The target is Ribonuclease H: MELQNPPENRHDTVLPLPLCVNANAWAVDAACSGNPGPMEYQCIDLATGQRIFHFGPTMGTNNIGEFLAIVHALALMEKQGITNKVIYSDSYNAILWVNKKKCKTTLEHNNKTTELHNIIARAEQWLRTHNVTTPIIKWETKEWGEIPADFGRKK

The starting design is a 69-residue minibinder: QSEREREFIREIERRIEEVRRDSRGLSYEEKQRRLERKVRRYRRERGLSEEEYERFSRLASLYFILILD

Co-folded model of the target and the binder:
């Protein structure tokens, strides 16, 4: 029988995760310079360290980005037939908004934000028309460090 | 309100509907490839700048995930 060590890069590319974290998971996070300002979000596979998706920059807010990141992950999991993973987010507000199926943003409706509000409406509609069973779990930054999807910006 | 952005949304939704209609029974990945071809065609037809194309493509991908069943 053959004994083959995994490639060393496989170990080096796997994120160091606390023992209590489920590695069979996607992590999402958003960044925004300003409120409102250029907003973006991304999703990282915790098992592999690969980026699953990225969106932006576009006019928005951090809370909107956090909300959309979760819905994007849910919708993509559904499209790919993924039923056995969890989603981590470090945003209490975004998790609450997804659970209530309503993005409670105060962002003004105007010609610079119309596209984003259309996206929000589509995400809310998606939540209303799908039975979401995927666990969405709060990432505990104080105990676990920065969520792996963090953009790593200075300061 | 920007007319260009409303046009982008309409054109994205139309192309997603074309993919839905024309790719029944095909895998999500094949439907995604078909959308990508339509997005590239739209760029050529409308002469989109690189920035406009990137924005159109990202929006198309997001709308595709949210509304294509």
């Amino acid at each position: 029988m053959e004994l083959q060590n995994p490639p060393e890069n496989r170990h080096d590319t796997v994120l160091p995760l606390p023992l209590c974290v489920n590695a069979n998971a996607w992590a999402v996070d958003a960044a925004c310079s300003g409120n409102p300002g250029p907003m973006e979000y991304q999703c990282i596979d915790l098992a592999t360290g690969q980026r699953i998706f990225h969106f932006g920059p576009t006019m928005g807010t951090n809370n909107i980005g956090e909300f959309l990141a979760i819905v994007h992950a849910l919708a993509l999991m559904e499209k790919q037939g993924i039923t056995n993973k969890v989603i981590y987010s470090d945003s209490y507000n975004a998790i609450l908004w997804v659970n209530k199926k309503k993005c409670k943003t105060t962002l003004e409706h105007n010609n610079k934000t119309t596209e984003l509000h259309n996206i929000i409406a589509r995400a809310e509609q998606w939540l209303r028309t799908h039975n979401v069973t995927t666990p969405i779990i709060k990432w505990e930054t104080k105990e676990w460090g920065e969520i792996p999807a963090d953009f790593g910006r200075k300061k | 309100q920007s007319e260009r952005e409303r046009e982008f949304i309409r054109e994205i939704e139309r192309r997603i509907e074309e993919v839905r209609r024309d790719s029944r029974g095909l895998s999500y990945e094949e439907k995604q490839r078909r959308l990508e071809r339509k997005v590239r065609r739209y760029r050529r037809e409308r002469g989109l700048s690189e920035e406009e194309y990137e924005r159109f493509s990202r929006l198309a991908s997001l709308y595709f995930i949210l509304i294509l069943d």

The site combines the target's strand residue F55 with helical surfaces around H72, A75, L76, I119 and W126, alongside the charged K79, E115 and R122. The binder lays its third helix across this patch, with support from the other two. Every structure and binding effect described here is a computed prediction, with no measurement behind it. Each mutant is compared with the parent sequence, the best design up to that point.

What does I65V do in the binder's third helix, where isoleucine rests against target A75 and L76? It brings a large predicted gain, and the mutant becomes the parent sequence. Valine keeps both contacts and a backbone hydrogen bond to target K79, while binder R6 gains a salt bridge to target E115. The smaller side chain may let the binder settle more comfortably.

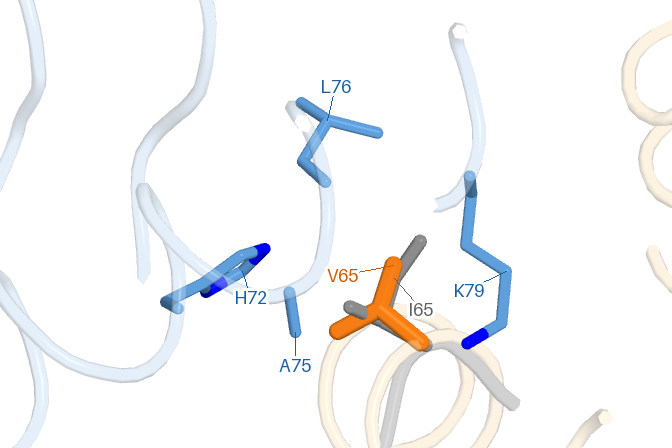
I65V beside target H72, A75, L76 and K79, with the old side chain gray, the new one orange and target residues blue. Each close-up shows one of several predicted models, with close polar atoms joined by dashes; the discussion ignores those that don't recur across predictions.

What if that valine becomes aspartate, V65D, while L59V shortens a third-helix leucine touching target F55? Predicted binding is greatly reduced. The binder shifts, with D65 hydrogen-bonding to target H72 and V59 touching target F55 and T58. Placing a charge by a nonpolar patch is a plausible cost, though either replacement could contribute.

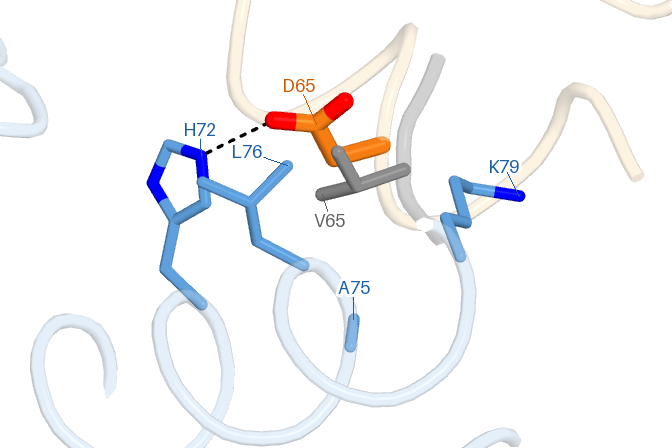
V65D with target H72, A75, L76 and K79.

Does S2A matter, when this first-helix serine only grazes target E115? The mutant is inferior by the score. Alanine brushes target N111, K112 and E115, and binder E5 now lies near E115. Repulsion between the two glutamates may explain the loss.

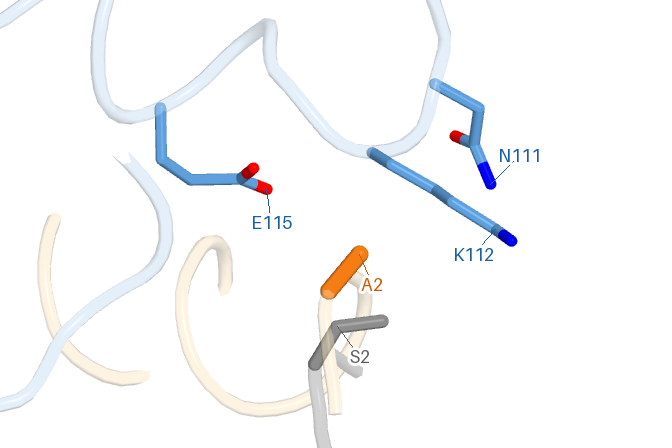
S2A with target N111, K112 and E115.

How does the design fare when R6Y replaces the first-helix arginine paired with target E115, and L59I alters the leucine on target F55? Predicted binding is essentially unchanged. Y6 lies against E115 and hydrogen-bonds to the backbone of target K112, perhaps offsetting the lost salt bridge, while I59 still meets F55.

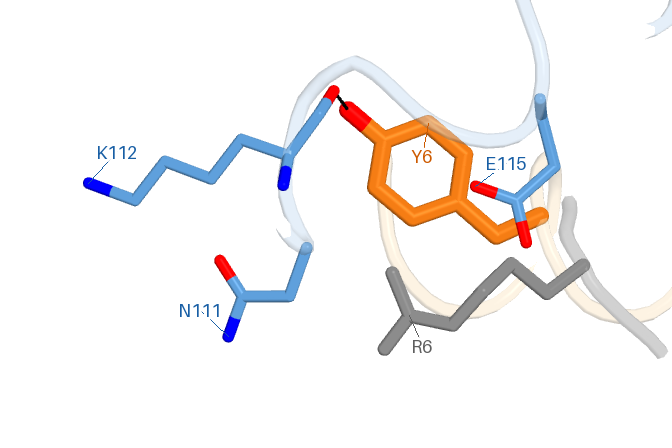
R6Y with target N111, K112 and E115.

What comes of Y63W, which enlarges a third-helix ring resting on target I119? The result is a predicted loss. Tryptophan reaches target F55 as well as I119, but the binder moves, losing its R6 salt bridge and the contact between its Y28 and target L76. Accommodating the larger ring probably disturbs the fit elsewhere.

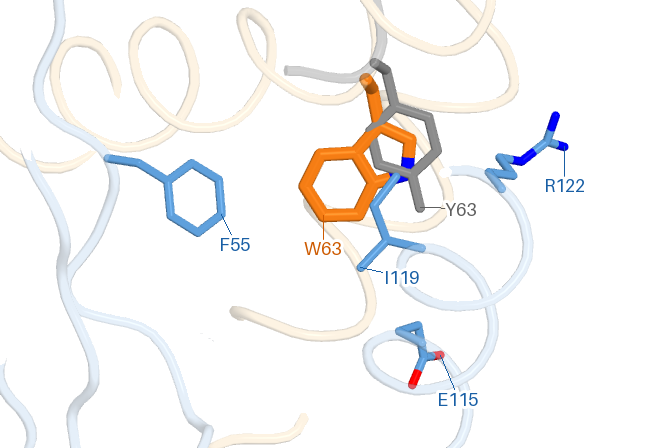
Y63W with target F55, E115, I119 and R122.

Binder Y28, in the second helix, touches target L76 and K79, while R58, in the third, contacts target H54, F55 and the G56 backbone. What follows from Y28F with R58S? Predicted binding is improved, and both replacements enter the parent sequence. F28 adds target Q80 to its contacts, and S58 gives up H54 but keeps F55 and the hydrogen bond to G56. A less polar ring and a shorter, less flexible hydrogen-bond donor could each help, but their effects cannot be separated.

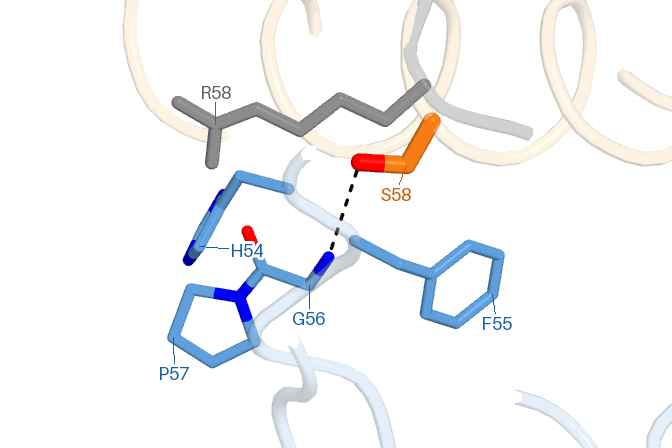
R58S with target H54, F55, G56 and P57.

Binder S2 now hydrogen-bonds to the backbone of target N111, so what does S2A do in this setting? The mutant is about level by the score. Alanine loses the bond and makes only glancing contacts, suggesting that this bond is worth little. The same replacement can evidently behave differently in different parent sequences.

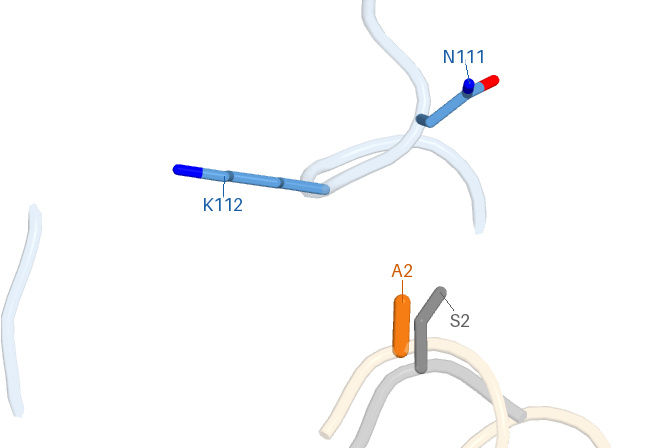
S2A with target N111 and K112.

What if F28S removes the ring on target L76, K79 and Q80, while L62I reshapes the third-helix leucine on target F55 and H72? Predicted binding is reduced. S28 touches K79 and hydrogen-bonds to its backbone, and I62 trades H72 for target I119. Lost ring packing, altered branching or both may be responsible.

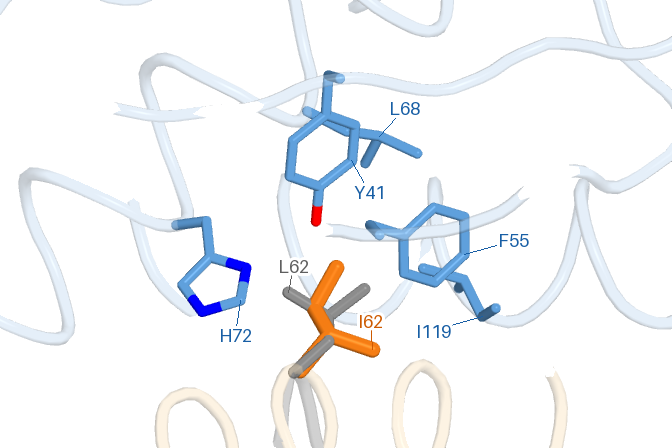
L62I with the target's Y41, F55, L68, H72 and I119.

How does S2A, at the serine bonded to target N111, combine with E13L, at a first-helix glutamate paired with target R122? There is no clear predicted gain or loss. Both new side chains merely skim those partners, and binder R6 loses its salt bridge too. These polar links appear dispensable.

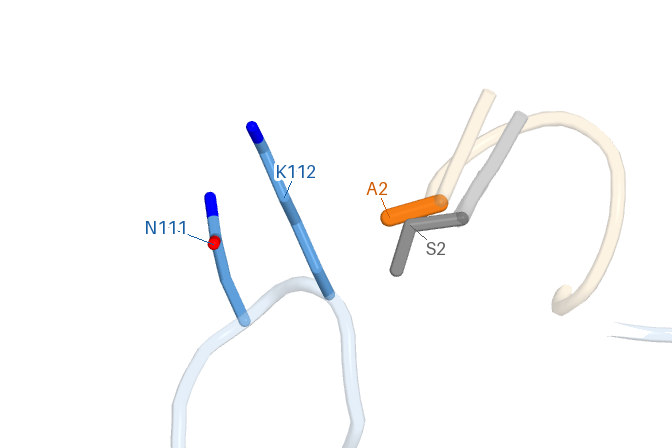
S2A beside target N111 and K112.

What about Q32R and E54A, where the second-helix glutamine brushes target Q4 and the third-helix glutamate brushes target G56 and P57? Predicted binding stays about the same. R32 grazes target L76 and Q80, A54 grazes G56, and binder E29 gains a hydrogen bond to Q80. Both positions seem too peripheral to matter much.

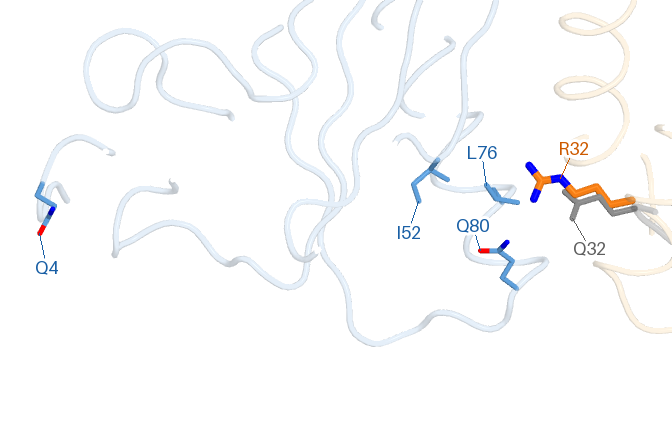
Q32R with target Q4, I52, L76 and Q80.

In the third helix, S61 lightly touches target L3 and H72, and V65 sits on target A75, L76 and K79. What happens when both grow, through S61Q and V65Y? The mutant is far inferior by the score. Q61 finds no lasting partner, Y65 contacts H72, A75 and L76, and binder F28 loses target L76 and Q80. Crowding by tyrosine would fit the earlier preference for valine over isoleucine, although Q61 may share the blame.

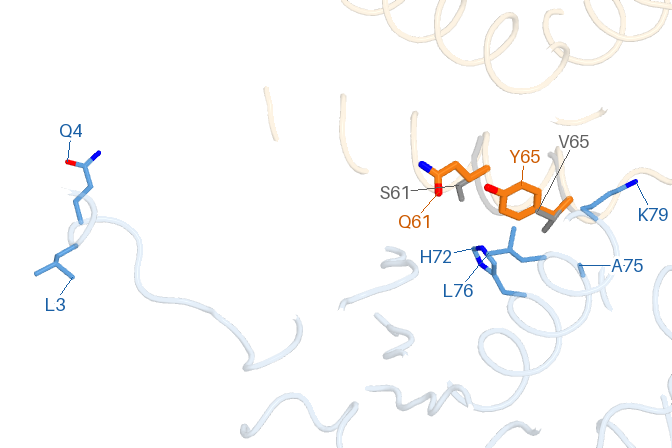
V65Y and S61Q with target L3, Q4, H72, A75, L76 and K79.

What is the effect of S58L, given that serine touches target F55 and hydrogen-bonds to the G56 backbone? It produces a predicted loss. Leucine keeps F55, but its side chain cannot donate a hydrogen bond, which is the likely cost.

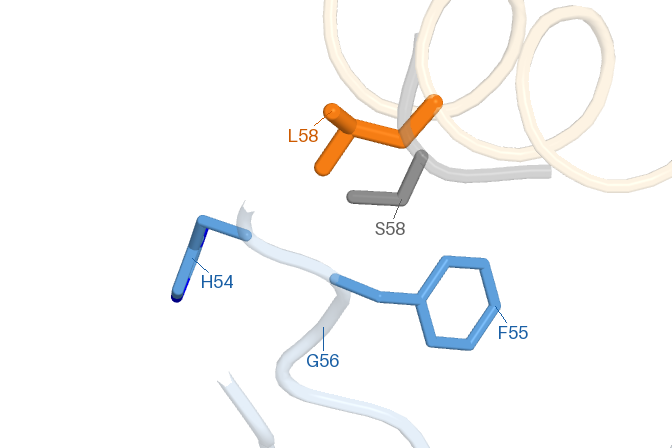
S58L with target H54, F55 and G56.

How does L62V alone affect the spot where leucine meets target F55 and H72? Predicted binding is reduced, even though valine retains both and adds target I119. Like the isoleucine tried earlier, valine branches next to the backbone, which may suit this helix and its packing less well.

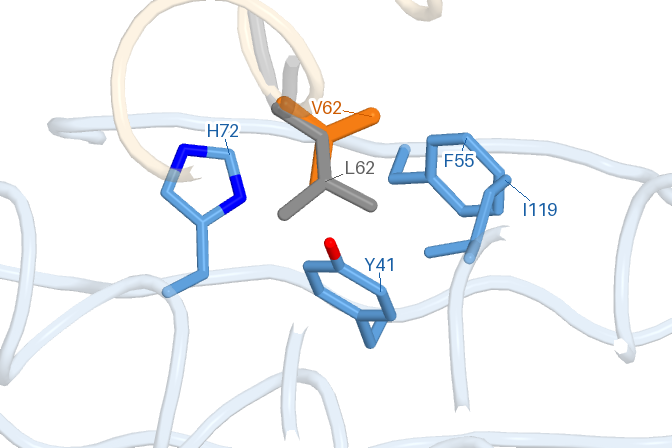
L62V with target Y41, F55, H72 and I119.

Neither L35 in the second helix nor E50 in the third has a stable target contact, so what do L35V and E50M do? The mutant is inferior by the score. Neither new residue engages the target, yet the binder shifts and its S2 and E5 lose contacts with target N111 and E115. An indirect effect on the fold is possible, but the contacts do not establish a cause.

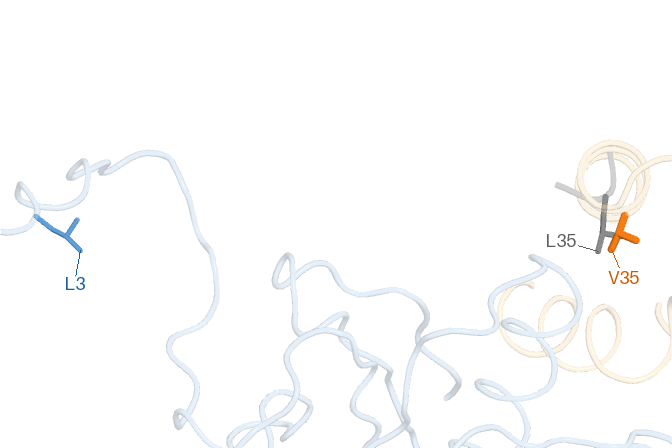
L35V with target L3.

What if V39W enlarges a second-helix residue with no regular target partner, while S58A removes the hydroxyl bonded to target G56? The predicted loss is large. A58 keeps only target F55, W39 stays off the target, and the first helix loses links to target N111 and E115. The missing hydrogen bond and strain from a bulky tryptophan may both contribute.

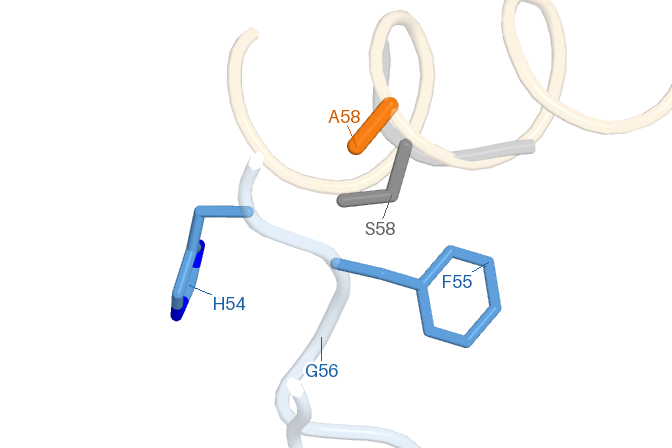
S58A with target H54, F55 and G56.

And S58T at that same serine, paired with Y53L at a third-helix tyrosine that grazes target M1? Predicted binding is reduced. T58 preserves the contact with target F55 and the bond to G56, while L53 loses touch with the target. The contacts explain little here; threonine's extra methyl or the missing tyrosine could matter.

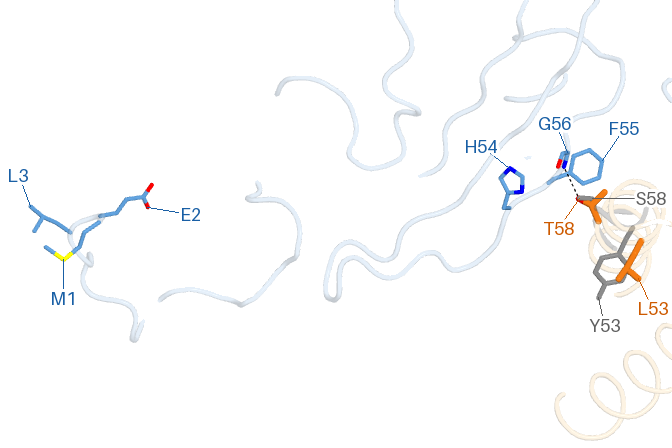
S58T and Y53L with target M1, E2, L3, H54, F55 and G56.

What does I67A do at the end of the third helix, where isoleucine leans on target R122? It leaves predicted binding about unchanged. A67 gives up that contact and makes a backbone hydrogen bond to target K79, as binder L68 loses its own. The large side chain seems unnecessary.

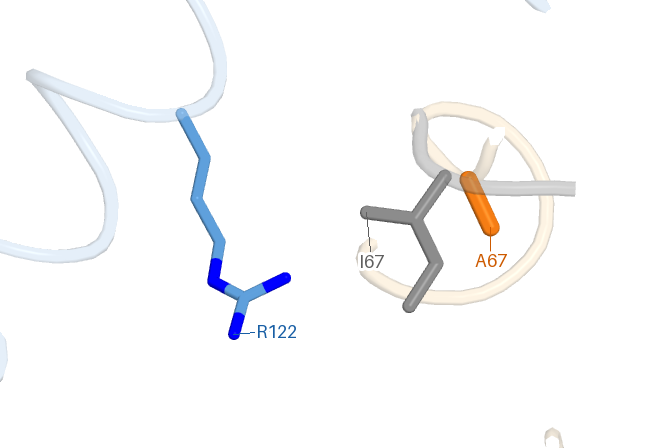
I67A with target R122.

How do E29R, at a second-helix glutamate skimming target Q80, and L59I, at the leucine now on target F55 and I119, work together? The mutant is neither superior nor inferior by the score. R29 has no persistent contact, I59 keeps F55, and the binder shifts so that its R10 pairs with target E115 in place of R6. One salt bridge may compensate for the other.

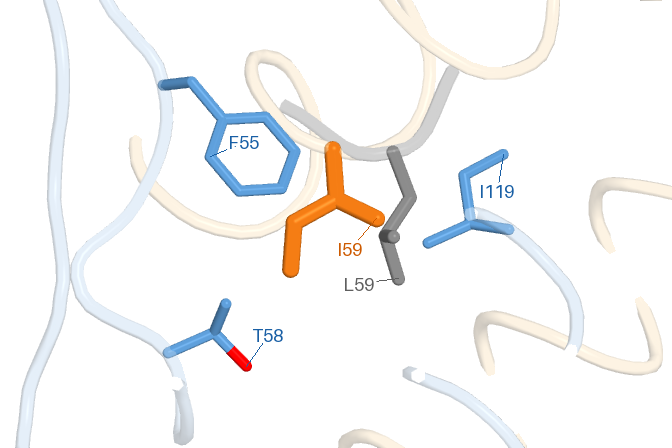
L59I with target F55, T58 and I119.

The best design overall carries Y28F, R58S and I65V, and is far superior to the start by the score, with a confidently modelled interface: QSEREREFIREIERRIEEVRRDSRGLSFEEKQRRLERKVRRYRRERGLSEEEYERFSSLASLYFVLILD

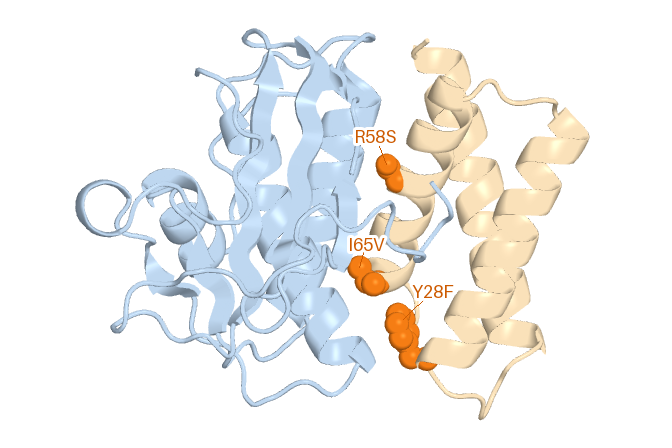
The final complex, with the target pale blue, the binder pale orange and side chains that differ from the start as orange spheres.

Against this target, the predictions favor a closely fitted, largely hydrophobic third helix. Binder L59, L62 and Y63 cover target F55, H72 and I119, while the untested L66 meets target R122, A123 and W126. Position 65 does best with small, nonpolar valine, 62 with leucine, and 63 with tyrosine over tryptophan, whereas 59 appears to tolerate isoleucine. Beside this core, the favored pairing is phenylalanine at 28, against target L76, K79 and Q80, with serine at 58, donating a hydrogen bond to the target's G56 backbone.

The first helix's salt bridges to target E115 and R122 look negotiable, as does the side chain at binder position 67. The predictions discourage losing the donor at 58 or branching next to the backbone at 62. On the weaker evidence of paired replacements, they also discourage charge or bulk at 65, and suggest care with binder positions such as 35 and 39, which may shape the fit without holding the target themselves.